# Antibody Fv mutations against an HTH cro/C1-type domain protein

The target is an HTH cro/C1-type domain-containing protein from Alphaproteobacteria.

Target sequence: MSEAMIIDPERLVLVRKTRKIGRPKLAKLTGLSERAIARLEGALNAKGDVPLATVHRIAIALQVRPELLTGQLPFTMAALLPTEVPDCCSCGTCTAH

Starting binder, with VH and VL each numbered sequentially: VH: EVQLEQSGAELMKPGASVKISCKATGYTSSRKFMEWIKQRPGHSLEWIGEISTSAGIAYYNEKVKGKVTFTADASSNTAYMQLSSLTSEDSAVYYCAREDGNNIYWGQGTTLTVSS VL: DIELTQSPATLSVTPGDSVSLSCRASQSVSDLLHWYQQKSHESPRLLIKYADELVSGIPSRFSGSGSGTDFTLSINSVETEDFGVYFCQQFDDDPYTFGGGTKLDIK

Co-folded model of the target and the binder:
């Protein structure tokens, strides 16, 4: 049971290429197949629906906020700066406060 | 249907610069990239790079870095490729291409001839 | 750069023959490979996308197969309009690259 999120395909391509990462490397970093990455980037008119955990794995690999990938943040130079992405609120760090 | 219309053939001298245009018509909702491809007689097709026409961000084959600049004008649905410091190795047919989700459409090609 | 090697370089056939064209990648490209047809003095035309998916409007005598490093374009019962050059292209990793082409000639 996972919450589905929609990745903006163009944003995913732009961020990945800005990091100068090919699909094979992103696949290794995220545990996704190269075809799955291509589909998230708009191949085969695929939907952008993915589990929230998958969005987080991609965001960590690309060092961006997950909200940039889903379109909730503006696509700006500041948003493209490498950043550490927290794992999730269900991790121990969220509950320690 | 998407159609890509490229600017006409160019005859240039070495050392000059040239700008080739590619105008998209017949489809306006795409956020896809415009691709640029070089074809020399007797050589394989060579991917030059691509530009996001919505974001204005370009990505280049490392082999052409410093030679080529991509720009785009979203209001006219036109992408541009500028080649600088022309040499005879730049003589080729240059294509633009764009995916619409089901197909990849190619422009008619622009022949560039560089001779002294 | 991922090198795509196409074979044979030239294939001479009679209309009605069935043929297979090969494209081999220097490393895996998954199924992120397209096949194009280019006739003399024309732009390339997409035939097969993602190794095996026939593009709408392309005759069903064309088919593609393979994944990883070895790919095949098949044409059942070649027709006179099929003569030209066929290219494979990978788009798995930058830079995107093309094979050297296979010329399909009439015998």
């Amino acid at each position: 049971m996972s919450e589905a999120m929609i990745i903006d395909p163009e944003r995913l391509v732009l961020v990945r290429k800005t990091r100068k990462i090919g699909r094979p490397k992103l696949a290794k970093l995220t545990g996704l197949s190269e075809r799955a990455i291509a589909r998230l980037e708009g191949a085969l008119n695929a939907k952008g629906d993915v589990p929230l955990a998958t969005v987080h794995r991609i965001a960590i690999a690309l060092q961006v906020r997950p909200e940039l990938l889903t379109g909730q943040l503006p696509f700006t130079m500041a948003a493209l700066l490498p950043t550490e992405v927290p794992d999730c609120c269900s991790c121990g760090t969220c509950t320690a406060h | 249907e998407v159609q890509l219309e490229q600017s006409g053939a160019e005859l240039m001298k070495p050392g000059a610069s040239v700008k080739i245009s590619c105008k998209a018509t017949g489809y306006t909702s795409s956020r896809k990239f415009m691709e640029w491809i070089k074809q020399r007689p007797g050589h394989s097709l060579e991917w030059i790079g691509e530009i996001s026409t919505s974001a204005g961000i370009a990505y280049y084959n490392e082999k052409v870095k410093g030679k080529v600049t991509f720009t785009a004008d979203a209001s006219s649905n036109t992408a541009y490729m500028q080649l600088s410091s022309l040499t005879s190795e730049d003589s080729a047919v240059y294509y633009c291409a764009r995916e619409d989700g089901n197909n990849i459409y190619w422009g008619q090609g622009t022949t560039l001839t560089v001779s002294s | 750069d991922i090198e795509l090697t196409q074979s044979p370089a030239t294939l001479s056939v009679t209309p009605g023959d069935s043929v297979s064209l090969s494209c081999r990648a220097s490393q895996s490209v998954s199924d992120l490979l397209h096949w194009y047809q280019q006739k003399s003095h024309e732009s390339p035309r997409l035939l097969i996308k993602y190794a095996d998916e026939l593009v709408s409007g392309i005759p069903s005598r064309f088919s593609g197969s393979g994944s990883g490093t070895d790919f095949t374009l098949s044409i059942n019962s070649v027709e006179t309009e099929d003569f030209g050059v066929y290219f494979c292209q990978q788009f798995d990793d930058d830079p995107y690259t093309f094979g050297g082409g296979t010329k399909l000639d009439i015998k």

All structures and effects on binding described here come from computational prediction, not from laboratory measurement.

## CDR-H1 and its neighbours around target Glu10 and Leu14

Design 1 mutates VH Phe33 to Ile. Versus the starting binder, this variant is predicted to bind far more strongly. The Phe ring rests on target Val13 and Leu14, whereas Ile sits against Glu10 and Val13 of the same helix. The adjoining loop also engages: VH Arg31 touches target Gly42 and hydrogen-bonds to the target Glu41 backbone, and the VH Lys32 backbone bonds to target Glu10. The smaller, branched side chain may let CDR-H1 settle closer. This design becomes the parent, the best so far and the base for further mutations.

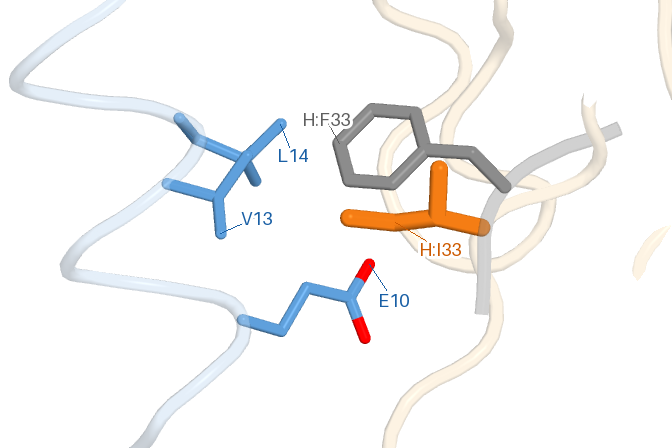
VH Phe33 to Ile beside target Glu10, Val13 and Leu14, with the old side chain gray, the new one orange and target residues blue. Only one of the repeated predictions is pictured each time, with dashes for its possible hydrogen bonds; the discussion ignores those that don't recur across predictions.

Design 2 combines VH Lys32 to Arg with VL Asp92 to Thr. Swap these in and predicted binding ends up about level with the parent. VH position 32 bonds to target Glu10 through its backbone, which either residue can supply. In CDR-L3, Thr keeps the contact with target Pro24, adds a backbone bond to target Arg23 and removes a negative charge near target Glu34. Nearby packing is both gained and lost, perhaps cancelling any benefit. Neither mutation is kept.

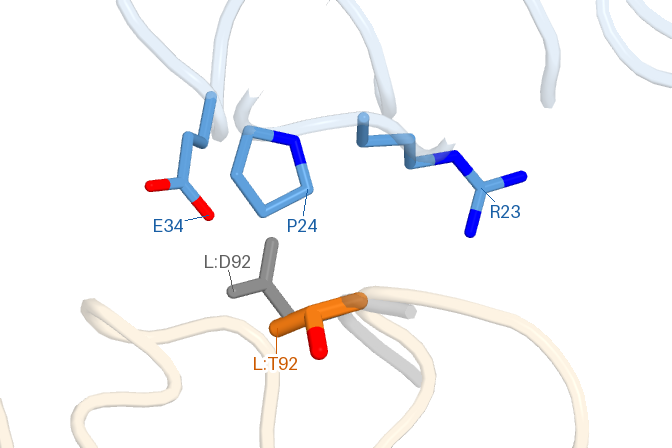
VL Asp92 to Thr, with target Arg23, Pro24 and Glu34.

Design 3, bearing VH Arg31 to Leu and VH Tyr59 to Asn, is predicted to underperform the parent. Leu finds no stable partner where Arg reaches target Glu10, Glu41 and Gly42. In CDR-H2, Asn still touches target Lys17 but gives up the tyrosine's contacts with target Leu14 and Thr18. Both sites shed interactions, so either could be responsible, and the parent stays.

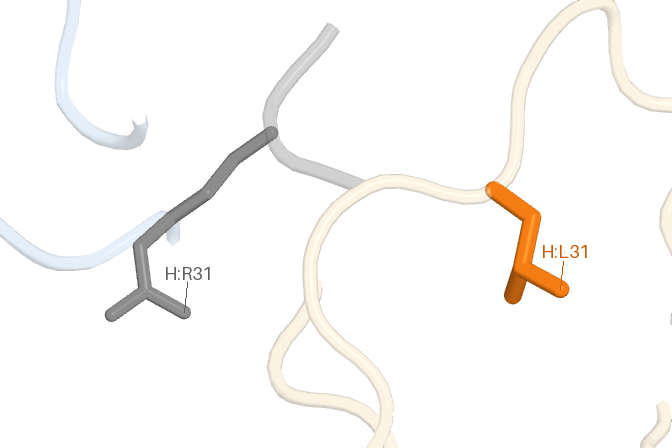
VH Arg31 to Leu, with the old binder overlaid on the new pose and no target residue near enough to draw.

Design 4 tries VH Arg31 to Lys with VL Tyr50 to Lys. Should the binder carry both, its affinity is expected to fall. VH Lys31 preserves the bond to the target Glu41 backbone and lies against target Pro9 and Glu10. In CDR-L2, however, Lys only grazes target Ala43 and Ala46, where Tyr covers target Arg35, Ala38 and Leu44. Losing that broad ring seems the likelier cost, although the pair does not isolate it. Both mutations are dropped.

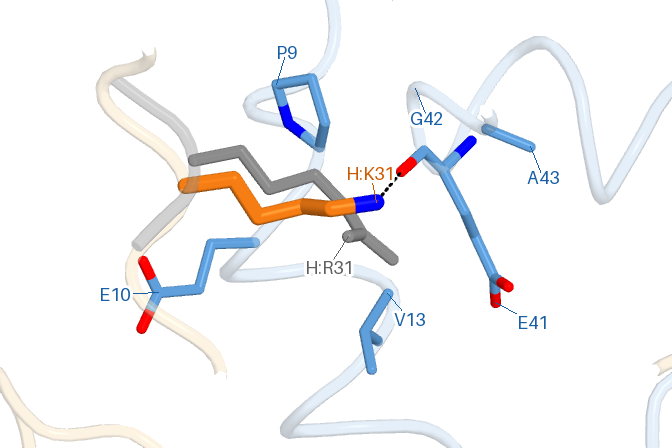
VH Arg31 to Lys among target Pro9, Glu10, Val13, Glu41, Gly42 and Ala43.

Design 5 pairs VH Ile33 to Leu with VH Ile57 to Thr. Binding-wise, it is predicted to be severely impaired. Leu keeps only a faint touch on target Val13, and the VH Lys32 backbone lets go of target Glu10. Thr settles on target Leu14, replacing the isoleucine's loose reach across target Leu14, Phe75, Met77 and Leu80. Ile and Leu differ only in branching, so shape at VH position 33 may matter, but the more polar Thr could also contribute. The parent is retained.

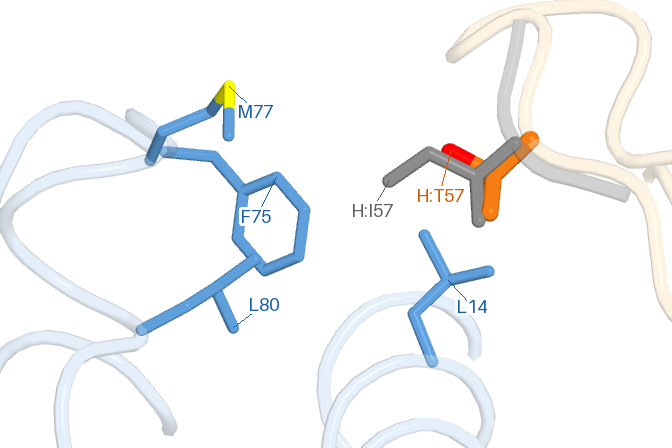
VH Ile57 to Thr, with target Leu14, Phe75, Met77 and Leu80.

## The surfaces facing target Arg35, Leu44 and Lys17

Design 6 mutates VL Glu53 to Asn. In models of the complex, it binds far less favorably than the parent. This CDR-L2 glutamate forms salt bridges with target Arg35 and Arg39, a helical turn apart, while the shorter, neutral Asn holds no lasting contact. Packing on target Arg35, Gly42 and Leu44 also thins elsewhere. As a lone mutation, this points to the value of an acid facing the arginines, and Glu stays.

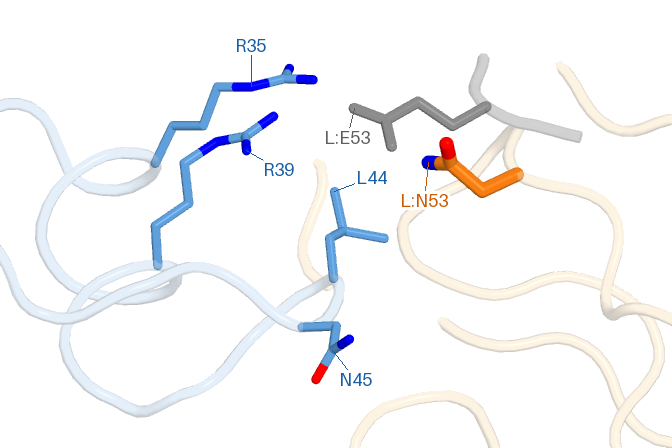
VL Glu53 to Asn, with target Arg35, Arg39, Leu44 and Asn45.

Design 7 introduces VH Tyr59 to Phe and VL Lys49 to Ser. Versus the parent, it is predicted to be the stronger binder. Phe retains the ring packing on target Leu14 and Lys17 without the hydrogen bonds to target Thr18 and the Leu14 backbone. Ser, in the framework, largely withdraws from target Leu44, and VL Phe91 gains contact with target Ala43. These contacts do not readily explain the gain, though removing a positive charge near an arginine-rich surface may help. Both mutations pass into the new parent.

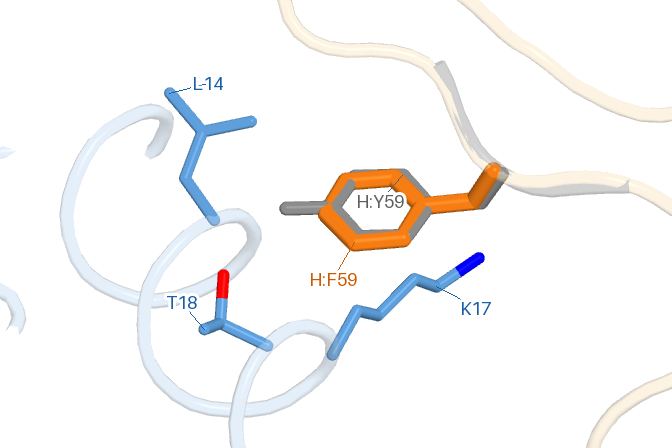
VH Tyr59 to Phe beside target Leu14, Lys17 and Thr18.

Design 8 mutates VL Tyr50 to Arg. Swap this in and the binder ends up far weaker in the prediction. The parent's Tyr spans target Arg35, Ala38, Ala43 and Leu44 and hydrogen-bonds to the Ala43 backbone. The variant cannot be placed reliably, so its contacts are unknown. Plausibly, a flexible cation is a poor substitute for a flat ring beside target Arg35. Tyr is retained.

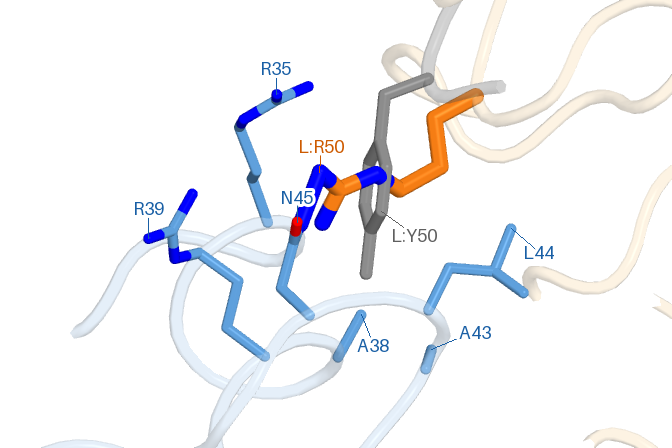
VL Tyr50 to Arg, with target Arg35, Ala38, Arg39, Ala43, Leu44 and Asn45.

Design 9, bearing VH Ile104 to Tyr and VL Ser30 to Asn, falls short of the parent in predicted binding. In CDR-H3, Ile presses against target Leu44, which the bulkier Tyr scarcely reaches. In CDR-L1, Asn turns a simple contact with target Glu34 into a hydrogen bond. Such a bond competes with water and may not repay the lost hydrophobic packing. The pair is discarded.

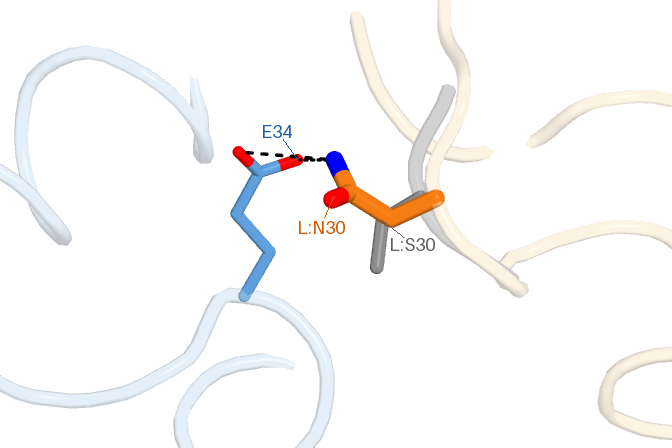
VL Ser30 to Asn beside target Glu34.

Design 10 combines VH Glu99 to Tyr with VL Asp92 to Leu. Should the binder carry these, its affinity is expected to rise. In CDR-H3, Tyr lies on target Ala43 and Leu44 as Glu does, but offers those nonpolar residues a ring instead of a charge. Leu packs against target Pro24 and Glu34, losing a backbone bond to target Arg23 but ending the like-charge pairing with Glu34. Design 2 also removes that charge without a net gain, so charge relief may not be the whole explanation. The pair is carried forward as the new parent.

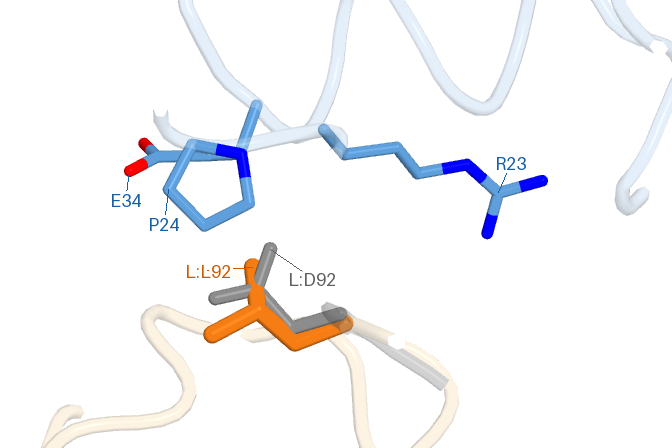
VL Asp92 to Leu, with target Arg23, Pro24 and Glu34.

## The target Phe75 patch and the CDR1 and CDR3 loops

Design 11 mutates VH Ile57 to Phe. Predicted binding is essentially unchanged. Ile touches target Leu14 and Met77, while Phe shifts to target Phe75, Met77 and Leu80. This looks like an even trade between hydrophobic contacts, and the parent keeps Ile.

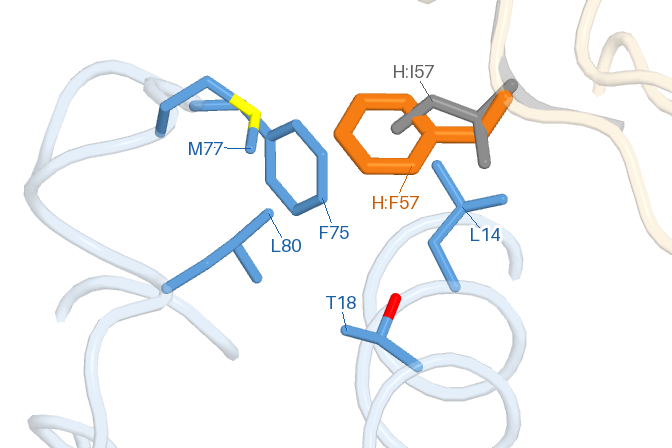
VH Ile57 to Phe among target Leu14, Thr18, Phe75, Met77 and Leu80.

Design 12 makes the mutations VH Ile33 to Pro and VL Asp31 to Pro. In the modelled complex, it binds much less favorably than the parent. VH Pro33 loses target Glu10 and Val13, and the neighbouring CDR-H1 contacts gained in design 1 disappear. VL Pro31 touches target Arg35 but cannot replace the aspartate's salt bridge. Proline restricts the backbone and may distort either loop. Neither mutation is kept.

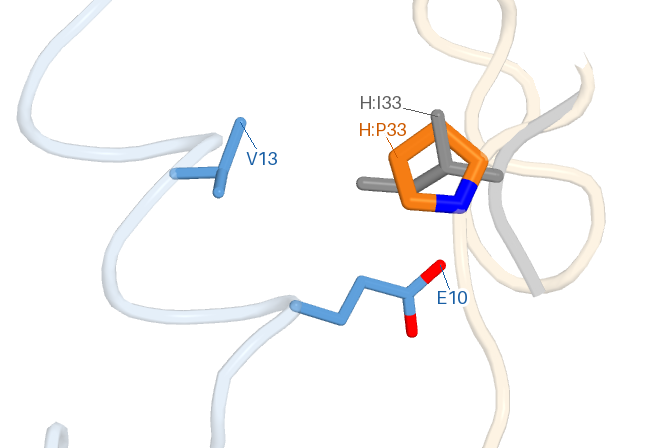
VH Ile33 to Pro, with target Glu10 and Val13.

Design 13 pairs VH Tyr99 to Asp with VL Asp94 to Gln. Versus the parent, it is predicted to be much the weaker binder. VH Asp99 still meets target Ala43 and Leu44 and even bonds to the Leu44 backbone, but it returns a charge to a nonpolar patch. In CDR-L3, Gln reduces a salt bridge with target Lys17 to a neutral hydrogen bond. Either change could be costly, and CDR-H1 also loses contacts with target Glu10. The parent stands.

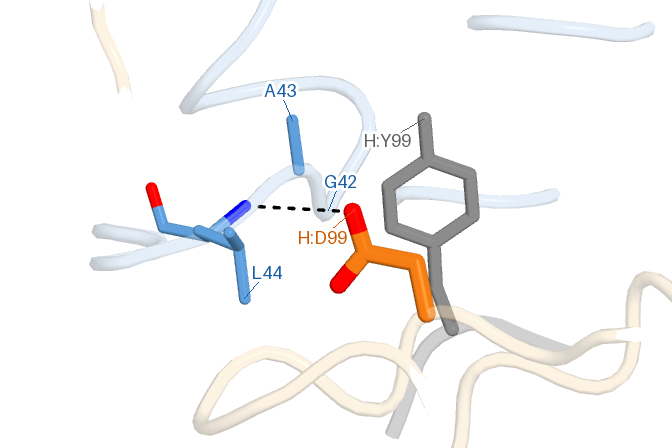
VH Tyr99 to Asp beside target Gly42, Ala43 and Leu44.

Design 14 tries VH Asn102 to Leu with VL Tyr50 to Phe. Swap them in and computed binding ends up much like the parent's. Leu stays against target Asn45 without the hydrogen bond to its backbone. Phe loses the bonds to the target Ala43 and Leu44 backbone, along with packing on Leu44, yet still covers target Arg35, Ala38, Arg39 and Ala43. Set beside the Lys and Arg variants, this suggests the ring matters more than its hydroxyl. The mutations are not adopted.

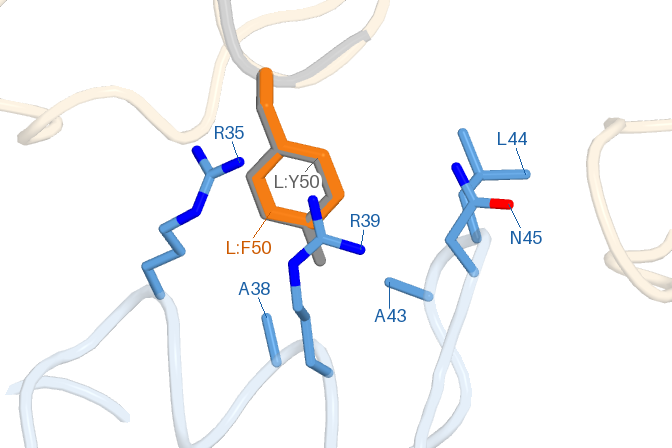
VL Tyr50 to Phe, with target Arg35, Ala38, Arg39, Ala43, Leu44 and Asn45.

## Polar partners of target Lys17 and Glu10

Design 15, bearing VL Tyr96 to Lys, is predicted to perform like the parent. A hydrogen bond from CDR-L3 to target Lys17 gives way to a like charge close by, so the contacts alone would suggest a loss. VH Glu50 and VL Asp94 may buffer the added charge. Tyr remains in the parent.

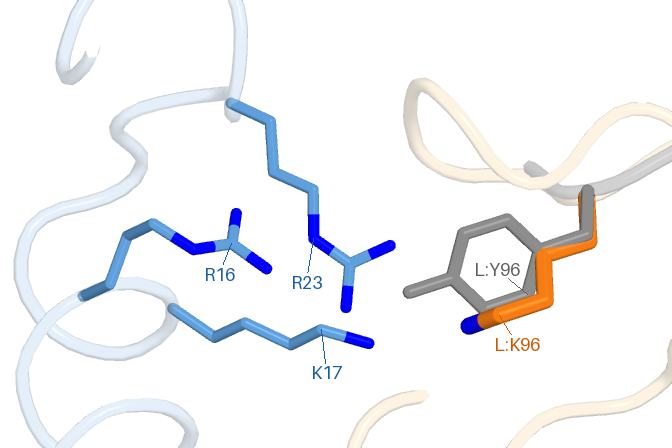
VL Tyr96 to Lys, with target Arg16, Lys17 and Arg23.

Design 16 combines VH Arg31 to Leu with VH Glu50 to Trp. Should the binder carry both, its affinity is expected to fall sharply. Leu here touches target Pro9, Glu10 and Gly42 but lacks the bond to the target Glu41 backbone. Trp spreads over target Val13, Leu14 and Lys17 at the expense of the Lys17 salt bridge, while other CDR-H2 residues lose packing on target Leu14, Phe75 and Met77. Added hydrophobic surface apparently cannot make up for these losses, and the pair is dropped.

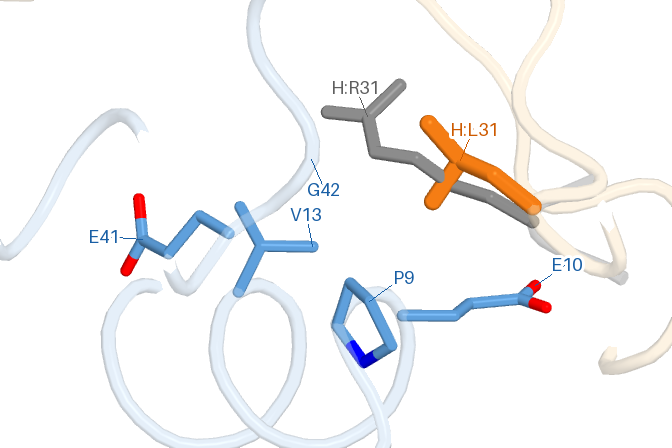
VH Arg31 to Leu among target Pro9, Glu10, Val13, Glu41 and Gly42.

Design 17 mutates VH Ser52 to Arg. Binding-wise, it is predicted to be impaired relative to the parent. The small CDR-H2 Ser hydrogen-bonds to target Glu10 and touches target Leu14. Arg forms a salt bridge with Glu10 and bonds to the target Glu41 backbone, but VH Arg31 and Lys32 lose their contacts with those same partners. It seems to displace existing interactions while bringing a positive charge near target Arg23. Ser stays.

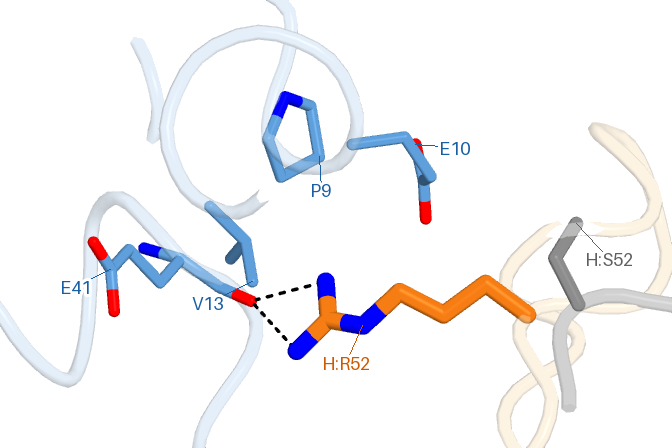
VH Ser52 to Arg, with the old binder overlaid on the new pose, beside target Pro9, Glu10, Val13 and Glu41.

## The whole interface

The best binder overall is design 10, predicted to bind far better than the start, with a confidently modelled interface. It carries VH Phe33 to Ile, VH Tyr59 to Phe, VH Glu99 to Tyr, VL Lys49 to Ser and VL Asp92 to Leu.

Final sequence: VH: EVQLEQSGAELMKPGASVKISCKATGYTSSRKIMEWIKQRPGHSLEWIGEISTSAGIAFYNEKVKGKVTFTADASSNTAYMQLSSLTSEDSAVYYCARYDGNNIYWGQGTTLTVSS VL: DIELTQSPATLSVTPGDSVSLSCRASQSVSDLLHWYQQKSHESPRLLISYADELVSGIPSRFSGSGSGTDFTLSINSVETEDFGVYFCQQFLDDPYTFGGGTKLDIK

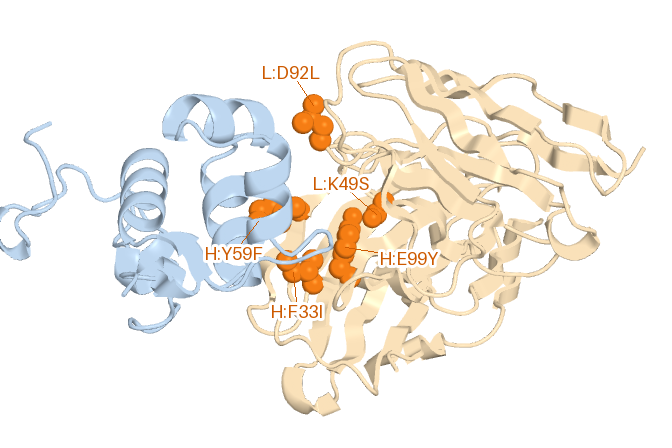
The whole final complex, with the target pale blue, the binder pale orange and side chains that differ from the start shown as orange spheres.

Along the target helix bearing Glu10, Val13 and Leu14, the predictions favor a close fit: Ile at VH 33, a small hydrogen-bonding Ser at VH 52 and, on evidence from paired mutations, a long donor such as Arg at VH 31 and a ring at VH 59. They favor acids opposite the target's basic residues, most clearly VL Glu53 near Arg35, and probably also VL Asp31 at Arg35 and VH Glu50 and VL Asp94 at Lys17. Around target Ala43 and Leu44, they favor an aromatic ring at VL 50, with VH Tyr99 and VH Ile104 as likely support. VL Ser49 and VL Leu92 belong to favorable pairs, though their separate contributions are unknown.

The predictions tolerate Phe at VH 57 and Lys at VL 96. They disfavor a positive charge at VL 50, Arg at VH 52 and loss of the salt-bridging acids, and designs with Leu or Pro at VH 33 also fare badly. Above all, they favor side chains that match the local shape and charge without displacing the contacts their neighbours already make.